# Designing a minibinder for a Bacteroidales aspartyl protease

The target, an aspartyl protease from Bacteroidales: MKKYKILALISVLLLLSSCQSKKSEYDPYAIPNTPAKPKVSKSSFEISFKKTEGNLKTVHIKLNGTNGYDAIFDTGCSGMLISSLELIDLLKSKTLTQDDYLGETVSSIADGTVIKNDVYNIREITITDKNGQSHTLRDIKATVVDNPGAEILIGSSVIDNLAKKSYTVDLEKKVIRFQ

The starting design, a 68-residue minibinder: QEFSAKEKKFIFKVLMELAKSGDKKLFEIAYDLAEEWDKASNNPKYSKEDLLKKFGEYEKELKESAKR

This is the structural model for those sequences.
């Protein structure tokens, strides 16, 4: 029984509460809309998903060409979240360097508690479609949640870069179709 | 050889503190410690006790530099 999924949902809600964020020169939630990203795909493709007990959808990804992870597909989150476990794995594989450290975010929750989270650049996020073809996003900013039981969340700015026009969640076939 | 959940939590804490420092030397130490942890996990020739002591020394130094 995996209880850390509830903690991940709480963490997402806290981070989405950006109205209390103090601005910094470096805002990890302000993902660039832009520009120098390579195109992900010229044609449509389908990525399989699995449902969790909480009816969240997970997709399989790789970070920096290393281990695979199940990440929550979450259109309610603007950015990407990883746990300390993913960070440690990237350190062990030496696919994260000092240049990838991007600083801290500062946010507060409703009771005034200040939360600080480190931000790292993830050089490559790779998703393999149902036909075995790889789709790679480059230079994605990820906020590190200090709870090692937290789920990986891939939010709308990451998701939108996979689609040229649209994506459709097909509940019967259990795929996300990107066009 | 295996590390207990308590030992892993301690190791993760120290590695995270080193990695998020933004200091190039501390980041290189985090690389070295992560590699030493992997070696000790796979080969009992490498002392688990010596490794944990080494992590404790870095934790102490990190706390002292933070609390001048």

The site centres on a target helix bearing S84, L85, L87, I88, L91 and K92, with the K94–Q98 loop, Y101 and Y120 nearby. The binder's first helix presents F12, L15, M16, A19 and K20, and its second presents K24, F27, Y31 and A34. Every structure and every effect on binding here comes from computation, not experiment.

Each mutant is built on the running best and compared with it. Substitutions always refer to the binder.

## The residues around target L91

Q: Do L15→Y, A19→M and Y31→H make the starting design a better or a worse binder?

A: A far worse one, by prediction. Binder L15 originally rests on target I88 and A19 on L91, while Y31 touches L91 and K94 and hydrogen-bonds to the L96 backbone. The mutant has no reliable pose. Larger side chains at 15 and 19 may crowd the target helix, but no single substitution can be blamed.

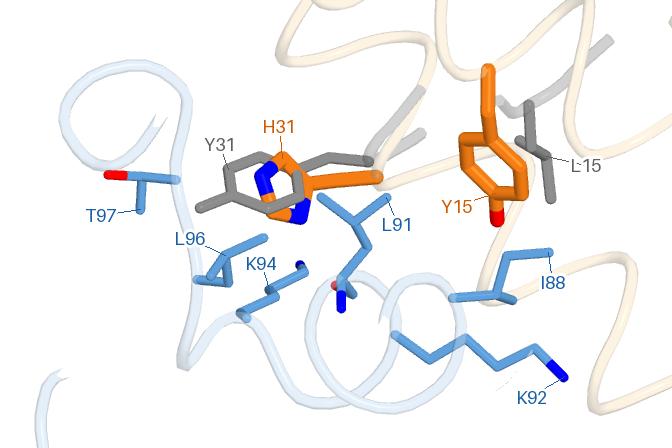
Y31→H and L15→Y near target I88, L91, K94 and L96, with old side chains gray, new ones orange and target residues blue. Here and below, any dashes link polar atoms that lie close in one sampled model; some don't hold up in repeat predictions, and the text doesn't count them.

Q: With A19→N and K24→R, which way does binding move?

A: Sharply downward in the model. Binder A19 lies against target L91 and K24 against Q98, and the mutant cannot be placed with confidence. Arginine keeps the positive charge, so a polar amide beside leucine seems the likelier problem.

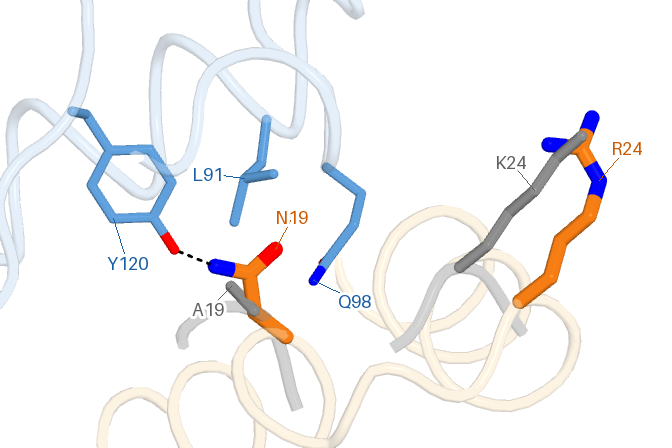
A19→N and K24→R with target L91, Q98 and Y120.

Q: Take K24→T, F27→Y and Y31→L: better, worse or equivalent?

A: Predicted to be much worse, with no dependable pose. Binder F27 normally nestles among target L91, L96, T97 and Q98, between the contacts of K24 and Y31. A hydroxyl might sit poorly there, though the two accompanying changes obscure the cause.

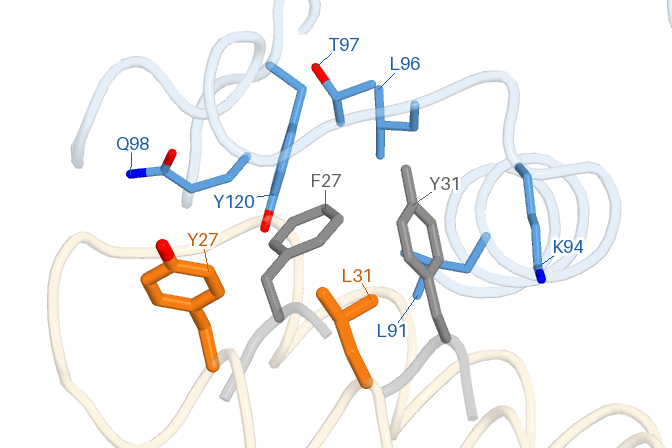
Y31→L and F27→Y, laid onto the earlier pose, beside target L91, K94, L96, T97 and Q98.

## The edge at target Y101 and Y120

Q: Does K20→G give a better or a worse binder?

A: A far better one, as computed, and it becomes the running best. Binder K20 leans on target Y101 while its backbone hydrogen-bonds to Y120. G20 bonds to both tyrosines through its backbone. Removing the side chain plausibly lets the end of the helix settle closer, and glycine accepts backbone angles that other residues resist.

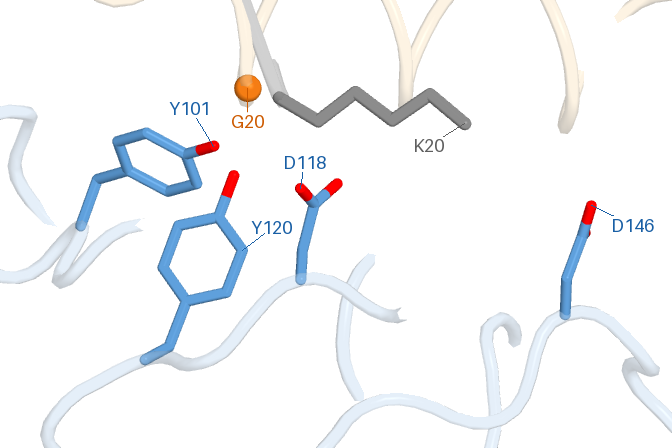
K20→G with target Y101, D118, Y120 and D146.

## The two ends of the target helix

Q: In which direction do F12→A, L26→F and E35→Q shift binding?

A: Downward, the model predicts. Binder F12 covers target S84, L85, I88 and P148, whereas alanine only grazes S84 and I88. Q35 trades the glutamate's salt bridge with K94 for contact with K92 and hydrogen bonds to the L91 and K92 backbone. Neither residue at 26 contacts the target steadily. Lost hydrophobic cover and the lost charge could both matter.

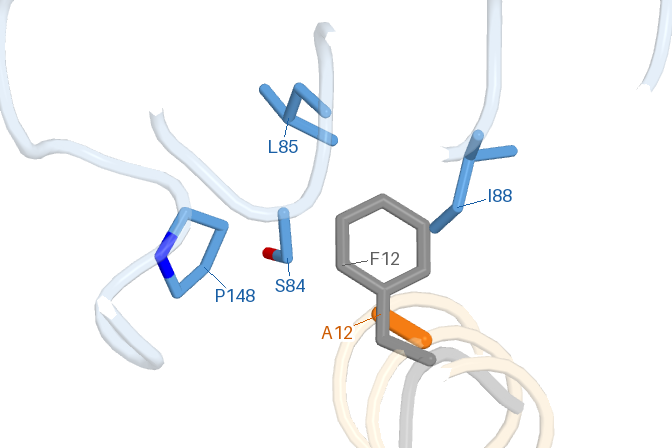
F12→A with target S84, L85, I88 and P148.

Q: Is D38→E better, worse or equivalent?

A: About equivalent in predicted binding, so D38 stays. The aspartate touches target K92, and the longer glutamate forms a salt bridge with it. Exposed charge pairs often gain little, since water already serves both partners well.

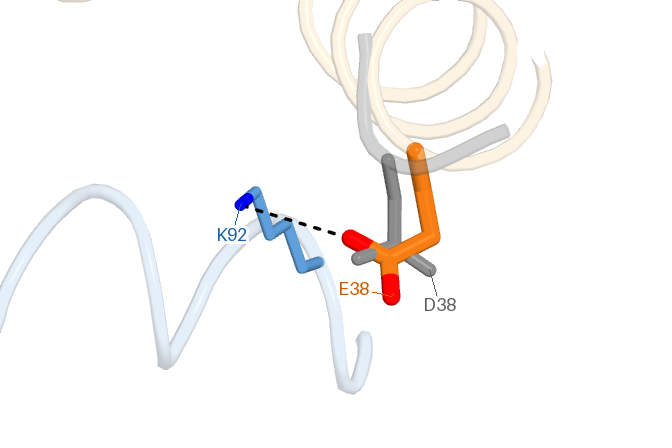
D38→E beside target K92.

## The face of the first helix

Q: Would A19→K with G20→A make a better or a worse binder?

A: A far worse one is expected. In the running best, binder A19 touches target L91 and its backbone bonds to Y120, next to G20's bonds with both tyrosines. The mutant finds no convincing pose, perhaps because a long, charged residue cannot fit where alanine sits.

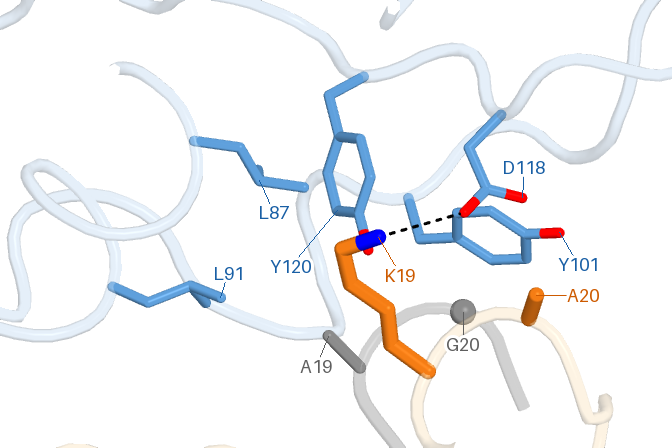
A19→K and G20→A with target L87, L91, Y101 and Y120.

Q: Where do A19→L, G20→D and F27→Y take binding?

A: Steeply down, by prediction, and the pose is uncertain. Two residues touching target L91 change together. Leucine is hydrophobic but may be too bulky for position 19, and aspartate at 20 could be repelled by nearby target D118.

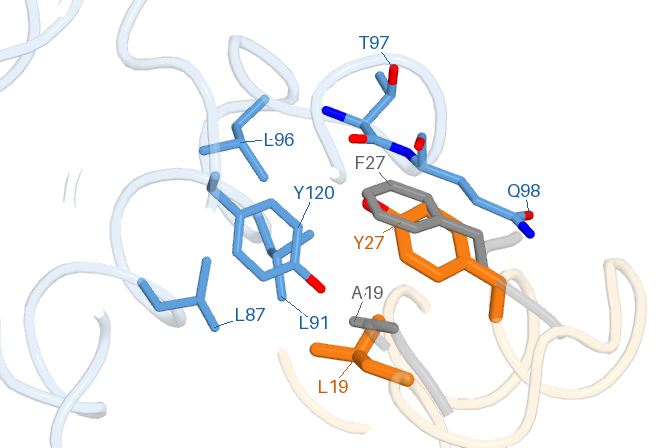
F27→Y and A19→L with target L87, L91, L96, Q98 and Y120.

Q: Judge G20→M with F27→L: better, worse or equivalent?

A: Much worse in the calculation, without a trustworthy pose. Leucine may fill less of the hollow beside target L91 and L96 than the phenyl ring does, while methionine may disturb the approach to Y101 and Y120.

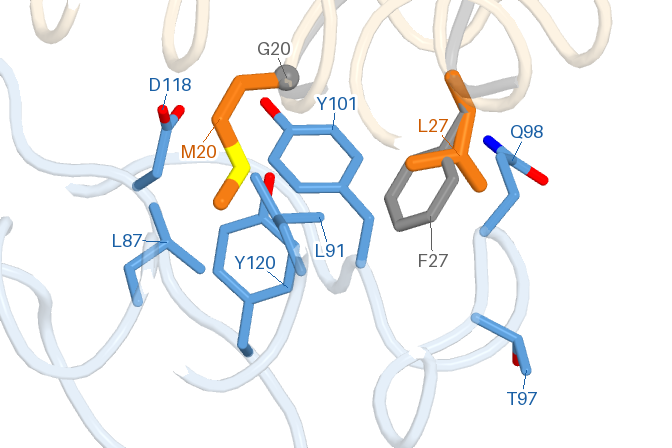
F27→L and G20→M, laid onto the earlier pose, near target L91, Q98, Y101 and Y120.

Q: Does A19→N alone make the binder better or worse?

A: Far worse, the model says, and no clear pose emerges. Here the substitution is isolated, so it could also explain the earlier result with K24→R. Together with the methionine, lysine and leucine mutants, it suggests that the space beside target L91 suits only a very small residue.

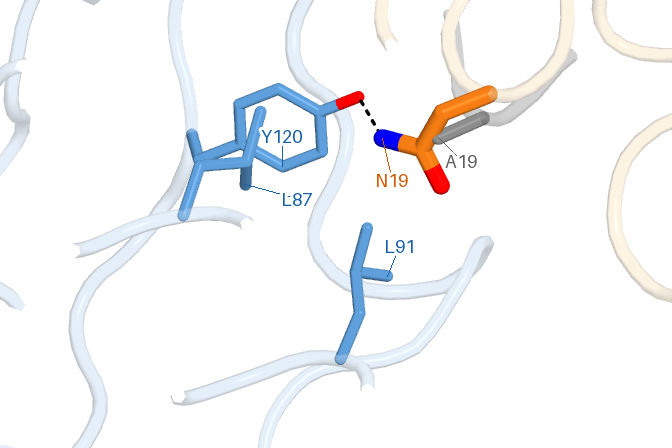
A19→N with target L87, L91 and Y120.

Q: How does binding respond to L15→R, M16→I and E35→H?

A: It is predicted to fall a long way. Binder L15 covers target I88, M16 lies across S84, L87 and D146, and E35 pairs with K94. The mutant has no secure pose. A charge against isoleucine, a branched replacement for flexible methionine and a missing acid are all possible causes.

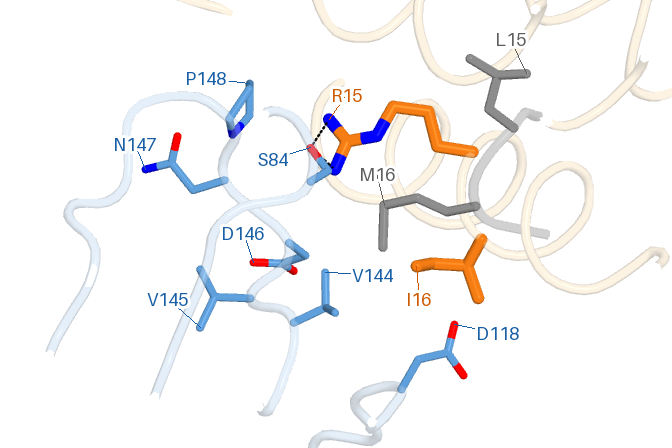
M16→I and L15→R with target S84, V144, D146 and P148.

## The second helix and the target's K94 loop

Q: Consider K13→R, Y31→W and D38→E: better, worse or equivalent?

A: Better in predicted binding, and all three pass into the running best. Binder W31 keeps the tyrosine's contacts with target L91 and K94 and its hydrogen bond to the L96 backbone, and also reaches T97. Binder K24 regains a contact with Q98. Position 13 makes no steady contact before or after, and E38 touches K92 as D38 does. The wider ring is a tempting explanation, but it is not tested alone.

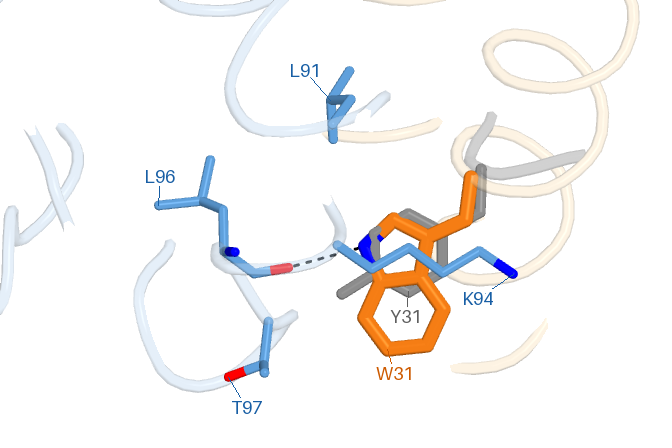
Y31→W with target L91, K94, L96 and T97.

Q: Is the binder better or worse with F27→S?

A: Far worse, as modelled, with no credible pose. This single change removes the ring that spans target L91, L96, T97 and Q98. Small, polar serine probably leaves that hollow unfilled.

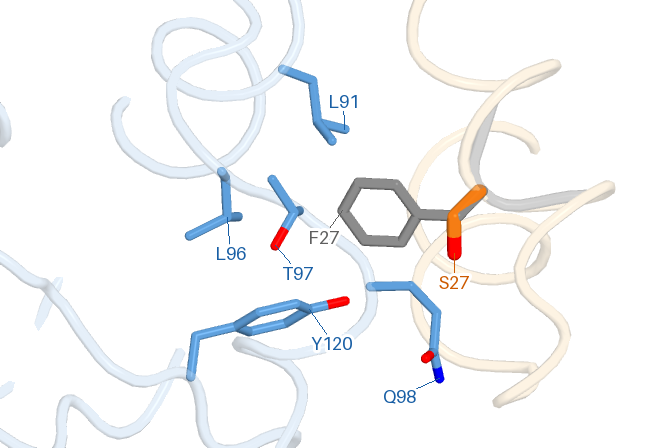
F27→S, laid onto the earlier pose, with target L91, L96, T97 and Q98.

Q: Which way do F27→I and E35→I move binding?

A: Far downward, by prediction, and the binder cannot be reliably positioned. Isoleucine at 27 is hydrophobic but lacks the ring's reach, and at 35 it cannot pair with target K94. Either change might be enough.

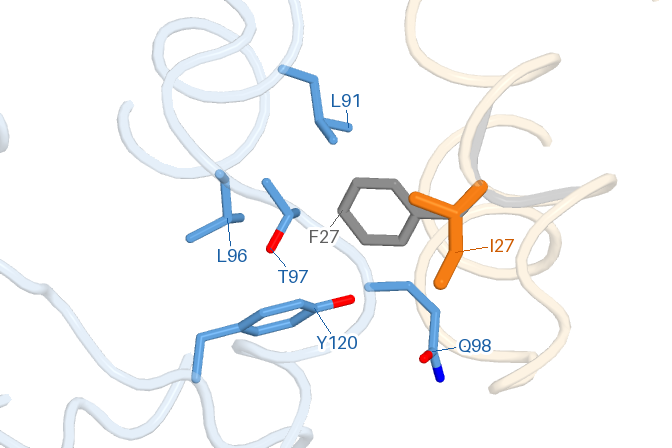
F27→I, laid onto the earlier pose, with target L91, L96, T97 and Q98.

Q: And E35→R: better, worse or equivalent?

A: Predicted to be much worse. The salt bridge to target K94 disappears, and R35 finds no steady partner. The pose shifts, parting binder M16 from target D146, K24 from Q98 and A34 from L91. Reversing the charge beside K92 and K94 likely turns attraction into repulsion.

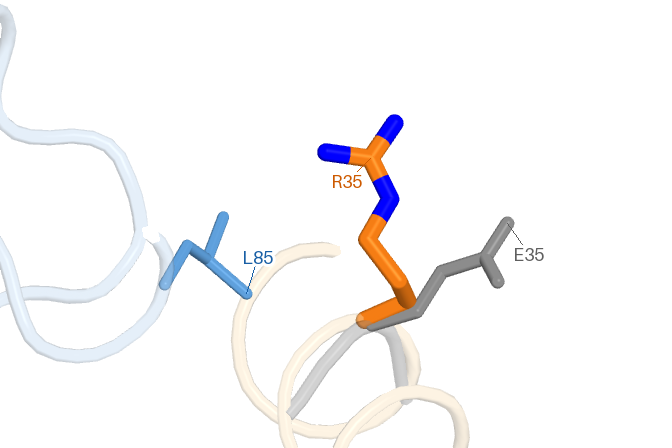
E35→R near target L85, with the old binder laid onto the new pose.

Q: Do W31→Q and E38→D yield a better or a worse binder?

A: A better one, by calculation, and it becomes the running best. Binder Q31 gives up target T97 but keeps L91, K94 and the hydrogen bond to the L96 backbone, so a ring appears unnecessary here. D38 adds a salt bridge to its contact with K92, and binder D32 gains one with K94. Meanwhile, binder G20 loses its bond to Y120 and W37 its contact with K92. The new charge pairs may outweigh those losses, though neither substitution can take sole credit.

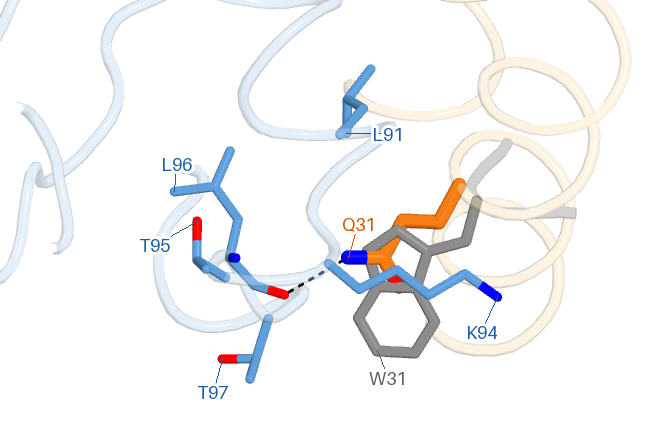
W31→Q with target L91, K94, T95, L96 and T97.

## The tyrosine edge and target K92

Q: With G20→K and D38→E, in which direction does binding go?

A: Downward in the model, so neither is kept. Binder G20 by now only brushes target Y101 and Y120, whereas K20 rests on Y101 and forms salt bridges with E104 and D118. Either acid at 38 pairs with K92. However, binder Q31 loses its bond to the L96 backbone, and M16 exchanges D146 for L87. Lysine may nudge the binder out of its best seat, consistent with the earlier gain on removing it.

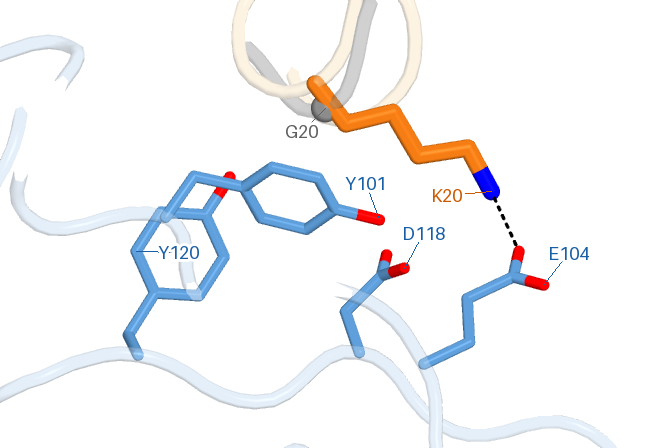
G20→K with target Y101, E104, D118 and Y120.

## What this target wants

The best design overall is predicted to bind far better than the start, with a confidently modelled interface. It carries K13→R, K20→G and Y31→Q, with position 38 back at aspartate.

Its sequence: QEFSAKEKKFIFRVLMELAGSGDKKLFEIAQDLAEEWDKASNNPKYSKEDLLKKFGEYEKELKESAKR

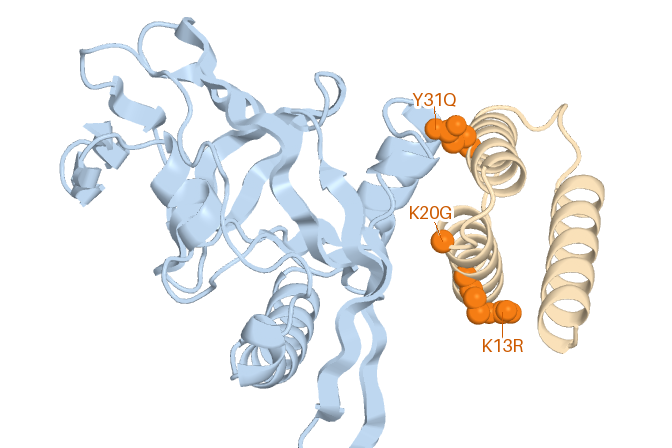
The final complex, target pale blue and binder pale orange, with side chains that differ from the start as orange spheres.

The predictions favor a hydrophobic core against the target helix: binder F12 on L85, I88 and P148, L15 and W37 on I88, and M16 on S84 and D146. Beside target L91 they favor a small alanine at 19 and a phenylalanine at 27 that reaches L96, T97 and Q98. Support is firmest for A19 and F27, which are each tested alone.

At the edges, they favor glycine over lysine at 20, and a side chain at 31 that touches L91 and K94 and donates a hydrogen bond to the L96 backbone, as glutamine does. Acids suit the target's lysines, with binder D32 and E35 facing K94 and D38 facing K92.

They argue against enlarging position 19, replacing the ring at 27 or putting a positive charge at 35. An extra salt bridge is no guarantee of better predicted binding, especially when contacts elsewhere are lost.